# Side-chain requirements of a minibinder against a DUF5348 domain

The site considered here, on a DUF5348 domain-containing protein from *Aneurinibacillus*, poses a mixed chemical problem. Its strands and loops expose aliphatic and aromatic side chains beside aspartates, so a partner must cover nonpolar surface while accommodating negative charge. The starting design is a 93-residue minibinder that meets this surface with helices 2 and 3.

Target sequence: MNYHVEGTFSWDANGFPAIRLENGTMPLADGKEIRVSNGEDWISGIHIYGDLLRGGRTEMLQPGARIRILNK

Starting binder sequence: DKEEEIEKIAKELYDILKKFLDPKALKKLLSLVMIIVRIFAKDKDDEDDDDFDELIEAVLRIARRFLRRQGMPPEDIDEVLRLVKKLLFEMAQ

All structures and binding effects are computed estimates that await experimental confirmation. Each candidate is made from, and compared with, the incumbent, meaning the best design so far. Substitutions carry forward only when a candidate replaces it.

## 1. A58P

In terms of predicted binding, A58P is a step backward from the starting design. Proline makes fuller contact with target T58, but binder I39, F40 and E54 lose contacts with target I48, L53 and G56, respectively. Lacking an amide hydrogen, proline may distort helix 3.

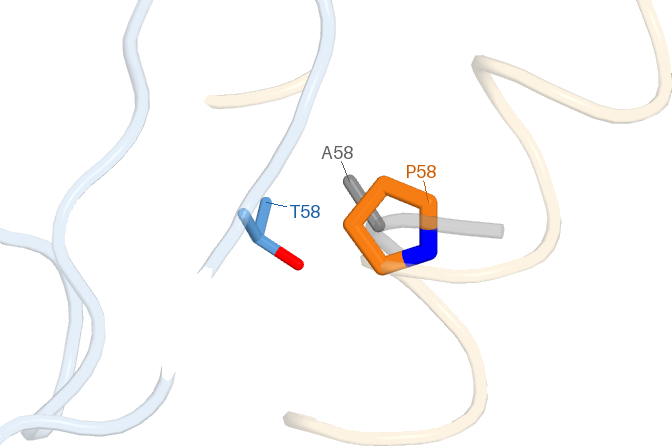
A58P beside target T58, with the old side chain gray, the new one orange and target residues blue. Here and below, any dashes link polar atoms that lie close in one sampled model; a bond that most other predictions lack is treated as absent in the text.

## 2. K28E, R65K and F66Y

As for K28E, R65K and F66Y, the binder is predicted to bind about as well as before. Position 28 trades its salt bridge with target D30 for contact with F16. Lysine keeps the bridge to target D51, and tyrosine still lies against Y49, suggesting that the essential chemistry survives.

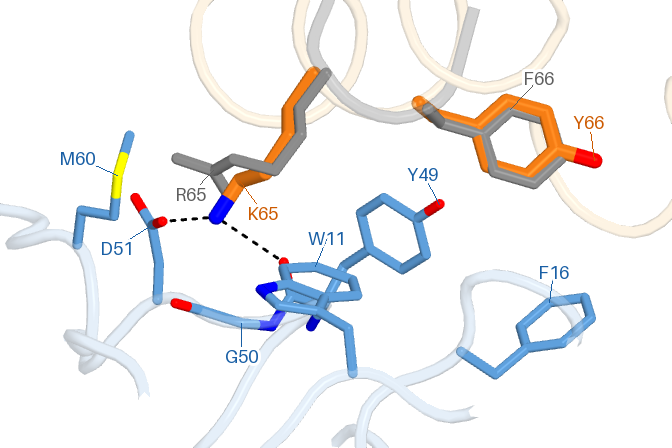
R65K and F66Y with target W11, F16, Y49, G50, D51 and M60.

## 3. F40L

Should F40L be made, recognition of the target is expected to deteriorate. Phenylalanine on helix 2 covers target L53 and G56, which leucine only grazes, and neighbouring binder I39 loses target I48. The smaller side chain probably lacks the necessary reach.

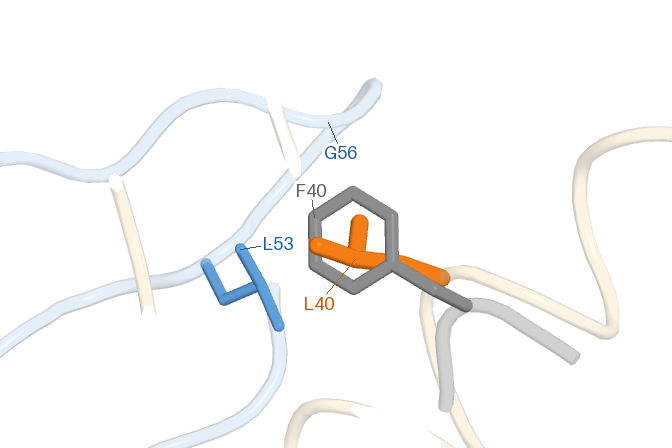
F40L beside target L53 and G56.

## 4. K28L and I36L

The candidate carrying K28L and I36L has lower predicted affinity than the incumbent. Leucine cannot reproduce the salt bridge to target D30, and I36L reshapes a side chain resting on target I48. The complex cannot be modelled reliably, so the cause remains open.

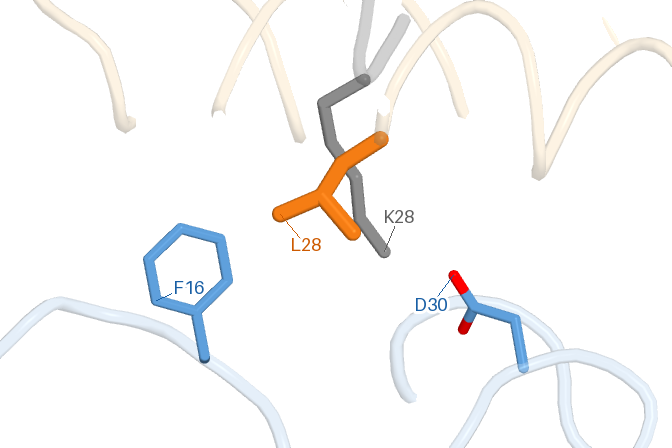
K28L near target F16 and D30.

## 5. L32K and R69E

For computed binding, L32K with R69E is a large step backward. No dependable structure emerges. Lysine puts a charge where leucine lay against target D30 and Y49, while glutamate replaces an arginine against W11 and Y49. Aromatic faces generally favor cations over anions, but either substitution could be responsible.

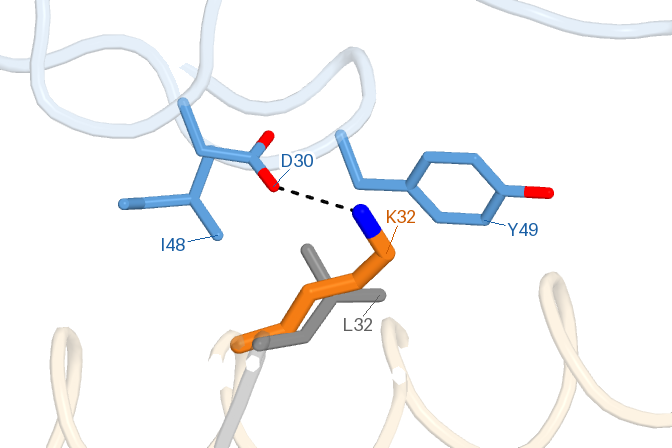
L32K near target D30, I48 and Y49.

## 6. K28H and I35Y

With K28H and I35Y, the binder ends up binding worse in the prediction. Mostly neutral histidine is a poorer partner for target D30, and tyrosine may crowd the space isoleucine fills against D30 and I48. Both are inferences, since the binder's placement is uncertain.

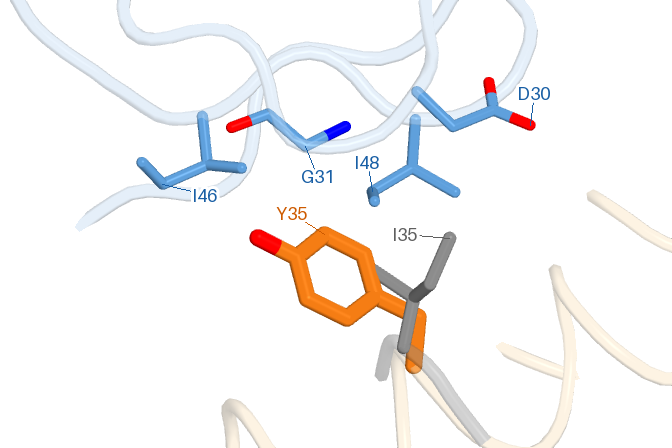
I35Y near target D30, G31, I46 and I48.

## 7. I35H and F66L

Should I35H and F66L be made, predicted recognition deteriorates sharply. A polar ring replaces the aliphatic contact with target D30 and I48, and an aromatic partner of target Y49 disappears. Weakening both helices together could explain the loss, although no reliable arrangement is available to show it.

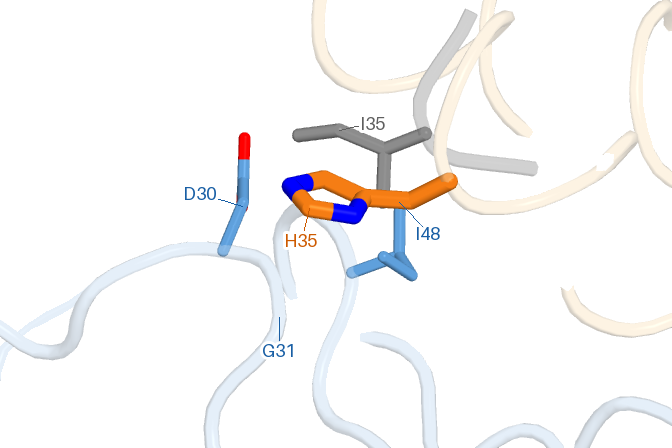
I35H near target D30, G31 and I48.

## 8. F66L

F66L alone gives lower computed affinity than the incumbent. Leucine still meets target Y49, and binder K28 and E54 gain interactions with target F16 and R57, respectively. The contacts therefore do not explain the loss, though a flat ring may fit Y49 better than a branched chain.

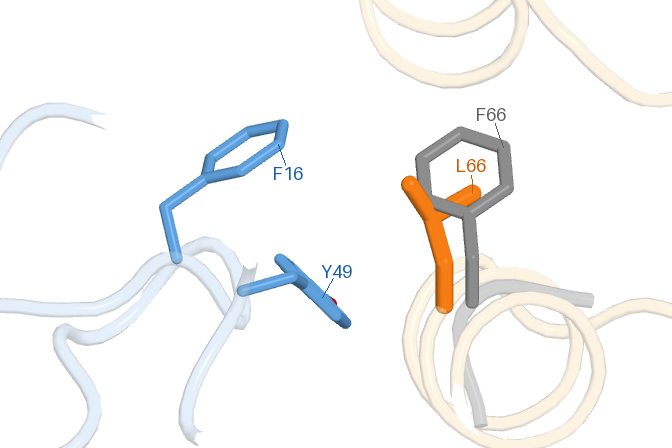
F66L beside target F16 and Y49.

## 9. A58G

In terms of modelled binding, A58G is a step backward. Alanine only brushes target T58, and the glycine candidate has no well-defined placement. Glycine, like proline, forms helices poorly, so a less stable helix 3 could account for both results.

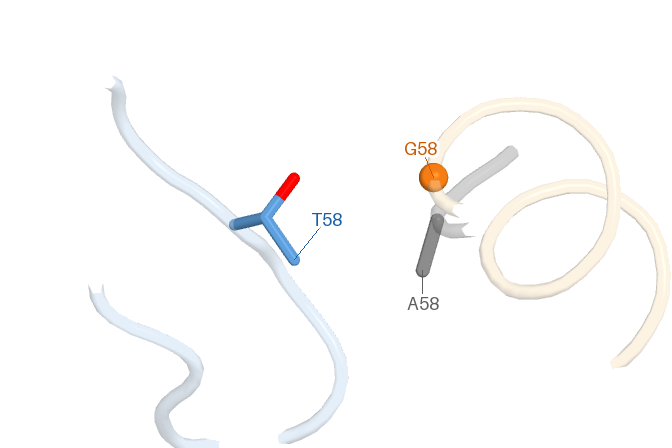
A58G beside target T58.

## 10. A25L and A58V

As for A25L and A58V, the binder is predicted to bind better, and this candidate becomes the incumbent. Both alanines offered little contact. Leucine on helix 2 now reaches target F16, and valine on helix 3 settles against target T58. The added nonpolar contact plausibly outweighs the separation of binder E54 from target G56, though neither substitution is tested alone.

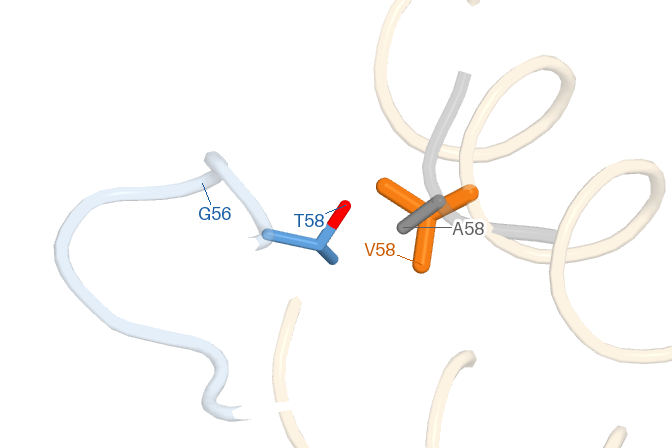
A58V beside target G56 and T58.

## 11. L25M, K28E and R69K

Should L25M, K28E and R69K be made, recognition is expected to continue essentially unaltered. Methionine retains target F16, while lysine retains W11 and Y49 and adds G15. The salt bridge to target D30 is again lost without a net penalty, suggesting that it is dispensable.

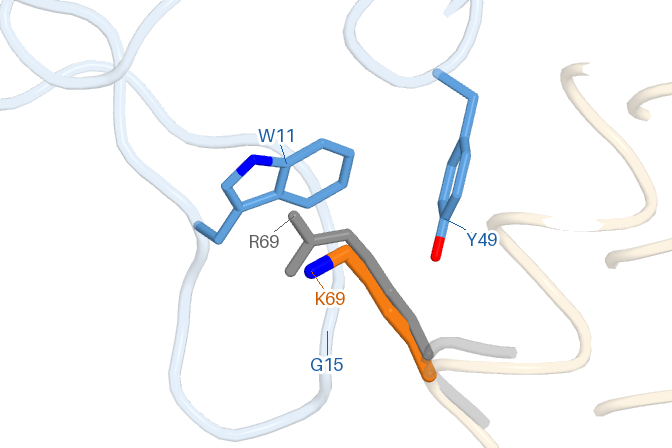
R69K with target W11, G15 and Y49.

## 12. K28R, R61A and R69Y

The candidate with K28R, R61A and R69Y has lower predicted affinity. Arginine preserves the bridge to target D30, but alanine gives up a salt bridge to D51 and a hydrogen bond to T58. Tyrosine leaves target W11 and Y49 for N14 and G15. Either helix 3 substitution could explain the decline.

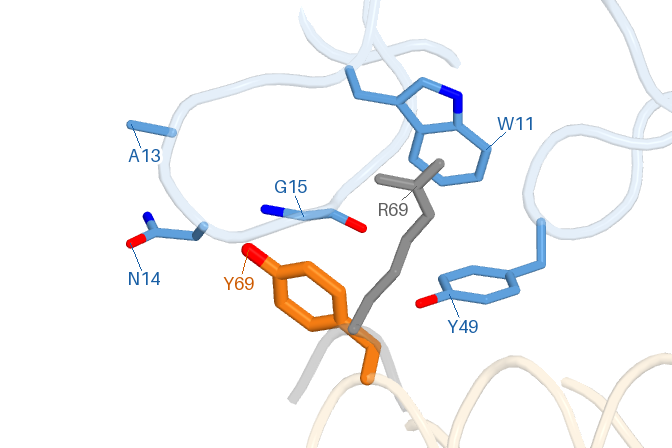
R69Y with target W11, N14, G15 and Y49.

## 13. L25N, F66I and R69L

In predicted binding, L25N, F66I and R69L together fall far behind the incumbent. The replaced residues collectively cover target W11, F16 and Y49. The new contacts are uncertain, but a polar amide and smaller aliphatic side chains probably suit this aromatic patch poorly.

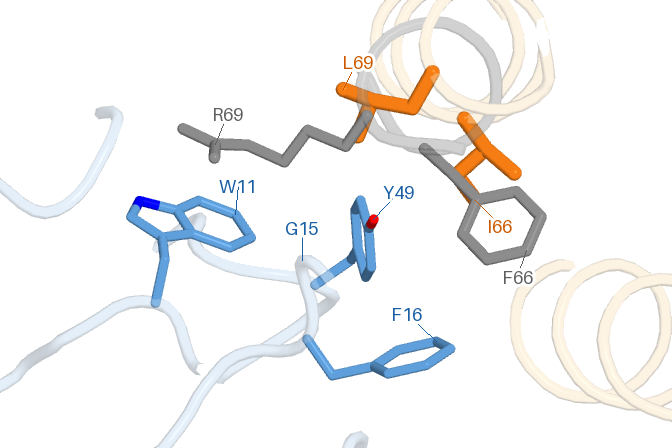
R69L and F66I near target W11, G15, F16 and Y49.

## 14. R65K

With R65K alone, the binder ends up with better computed binding and becomes the incumbent. Lysine on helix 3 gives up target W11 and M60, keeps the D51 salt bridge and Y49 backbone hydrogen bond, and adds a bond to the G50 backbone. Its compact ammonium group may fit this loop better. In candidate 2, the other sequence differences may have masked this benefit.

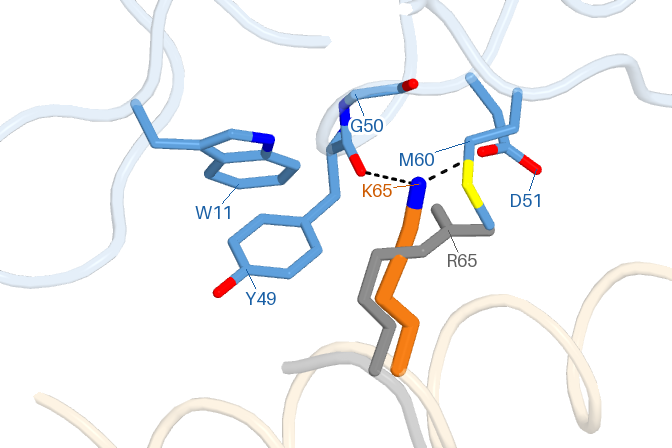
R65K with target W11, Y49, G50, D51 and M60.

## 15. R61H, Q70M and A92H

Should R61H, Q70M and A92H be made, recognition is predicted to improve, and all three carry forward. Position 61 switches its hydrogen bond from target T58 to D51. Methionine rests on target G15, which glutamine only skimmed, and binder F40 regains target L53. Position 92, on helix 4, makes no persistent contact, so the helix 3 substitutions are the likelier contributors, though neither is isolated.

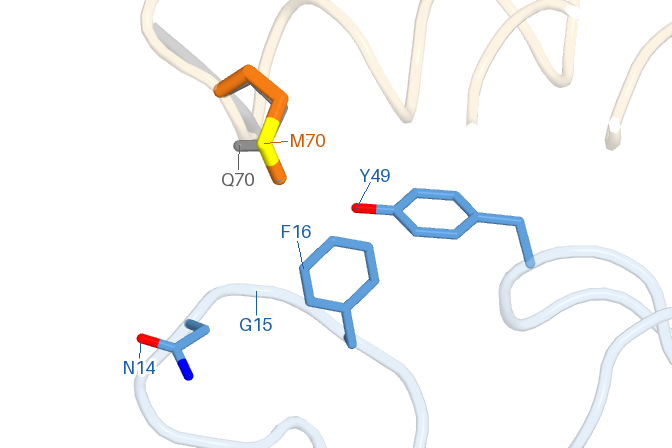
Q70M with target N14, G15, F16 and Y49.

## 16. I36Y, F66I and M70I

The candidate bearing I36Y, F66I and M70I has far lower predicted affinity and cannot be placed with confidence. Tyrosine may crowd target I48, while the β-branched isoleucines may fail to reproduce the ring's contact with F16 and Y49 or methionine's reach to G15.

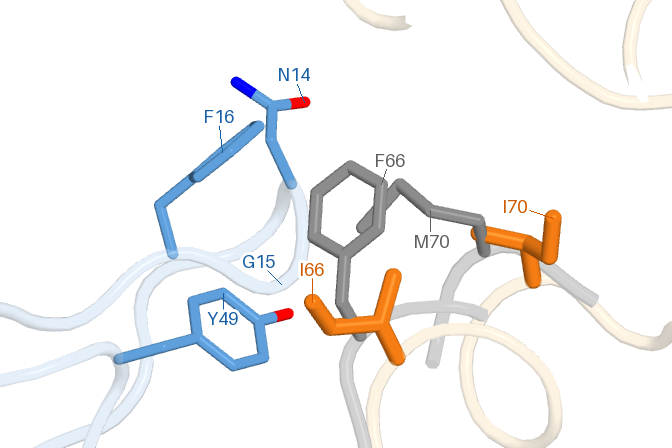
F66I and M70I, laid onto the earlier design's pose, near target N14, G15, F16 and Y49.

## 17. I36V, F40Y and M70Q

In terms of expected binding, I36V, F40Y and M70Q are a step backward. Valine keeps target I48, but tyrosine scarcely reaches L53 and G56, and glutamine loses G15. Added polarity at binder positions 40 and 70 may loosen both ends of the interface.

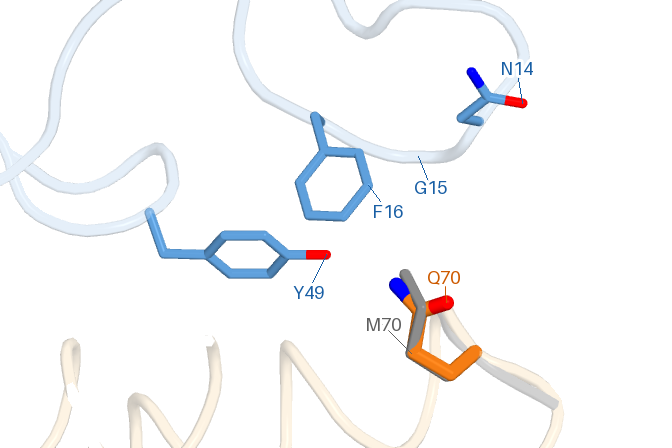
M70Q with target N14, G15, F16 and Y49.

## 18. I36L, H61S and F66M

As for I36L, H61S and F66M, predicted binding ends up far worse. Leucine keeps target I48, but serine loses the hydrogen bond to D51, and methionine holds Y49 without F16. Binder L32 and F40 also shed contacts, suggesting a disturbance that spreads along helix 2.

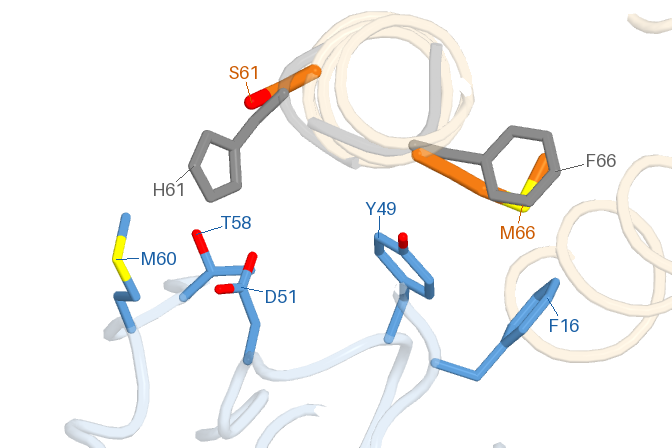
F66M and H61S with target F16, Y49, D51, T58 and M60.

## 19. I16V, L32T and I35T

Should I16V, L32T and I35T be made, modelled recognition stays about the same, and the incumbent stands. Binder T32 loses target Y49 but hydrogen-bonds to D30, perhaps compensating as binder K28 loses its salt bridge. T35, β-branched like isoleucine, retains target D30 and I48. Position 16, on helix 1, remains outside the interface.

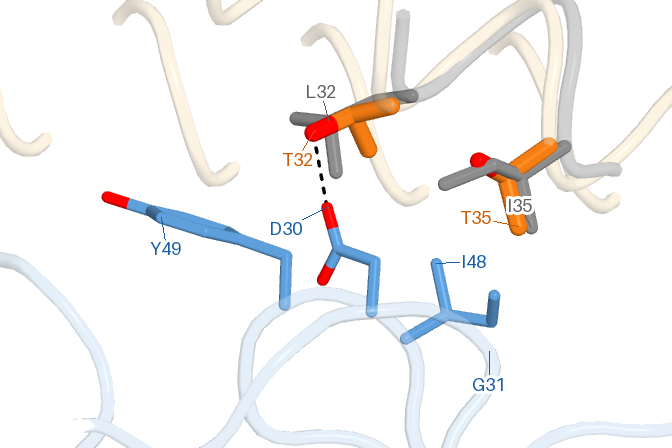
L32T and I35T with target D30, G31, I48 and Y49.

## The resulting design and the target's preferences

Candidate 15 is the best design overall. It carries A25L, A58V, R61H, R65K, Q70M and A92H, has a confidently modelled interface, and is predicted to bind far better than the starting design.

Final binder sequence: DKEEEIEKIAKELYDILKKFLDPKLLKKLLSLVMIIVRIFAKDKDDEDDDDFDELIEVVLHIARKFLRRMGMPPEDIDEVLRLVKKLLFEMHQ

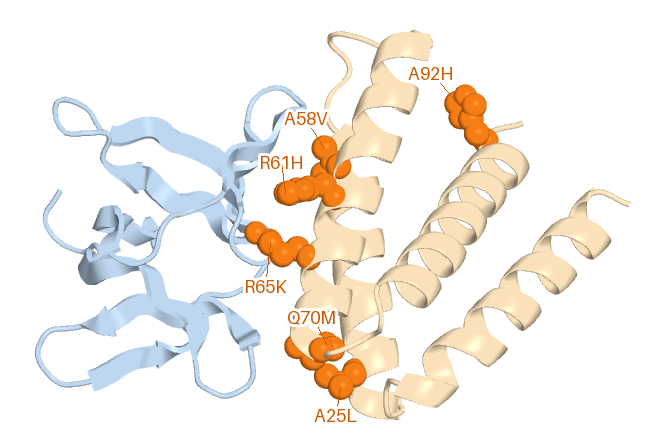
The final complex, with the target pale blue, the binder pale orange and side chains that differ from the start as orange spheres.

On binder helix 2, the predictions favor a largely nonpolar ridge, with I35, I36 and I39 over target I46, I48 and L53, and phenylalanine at 40 over L53 and G56. Near target D30 there is more latitude: threonines at 32 and 35 are tolerated together, and the K28 salt bridge appears optional. Leucine at 25 and valine at 58 are favored as a pair, although only valine keeps a steady contact in the final complex.

On helix 3, the predictions favor lysine at 65 for target D51 and the adjacent loop backbone, an aromatic ring at 66 for Y49, and a long cation at 69 for W11 and Y49. Combined substitutions also support a side chain at 61 long enough to hydrogen-bond to the target, and methionine at 70 against G15. The predictions argue against proline or glycine at 58 and leucine at 40 or 66 and, less directly, against rings at 35 or 36, lysine at 32 and glutamate at 69.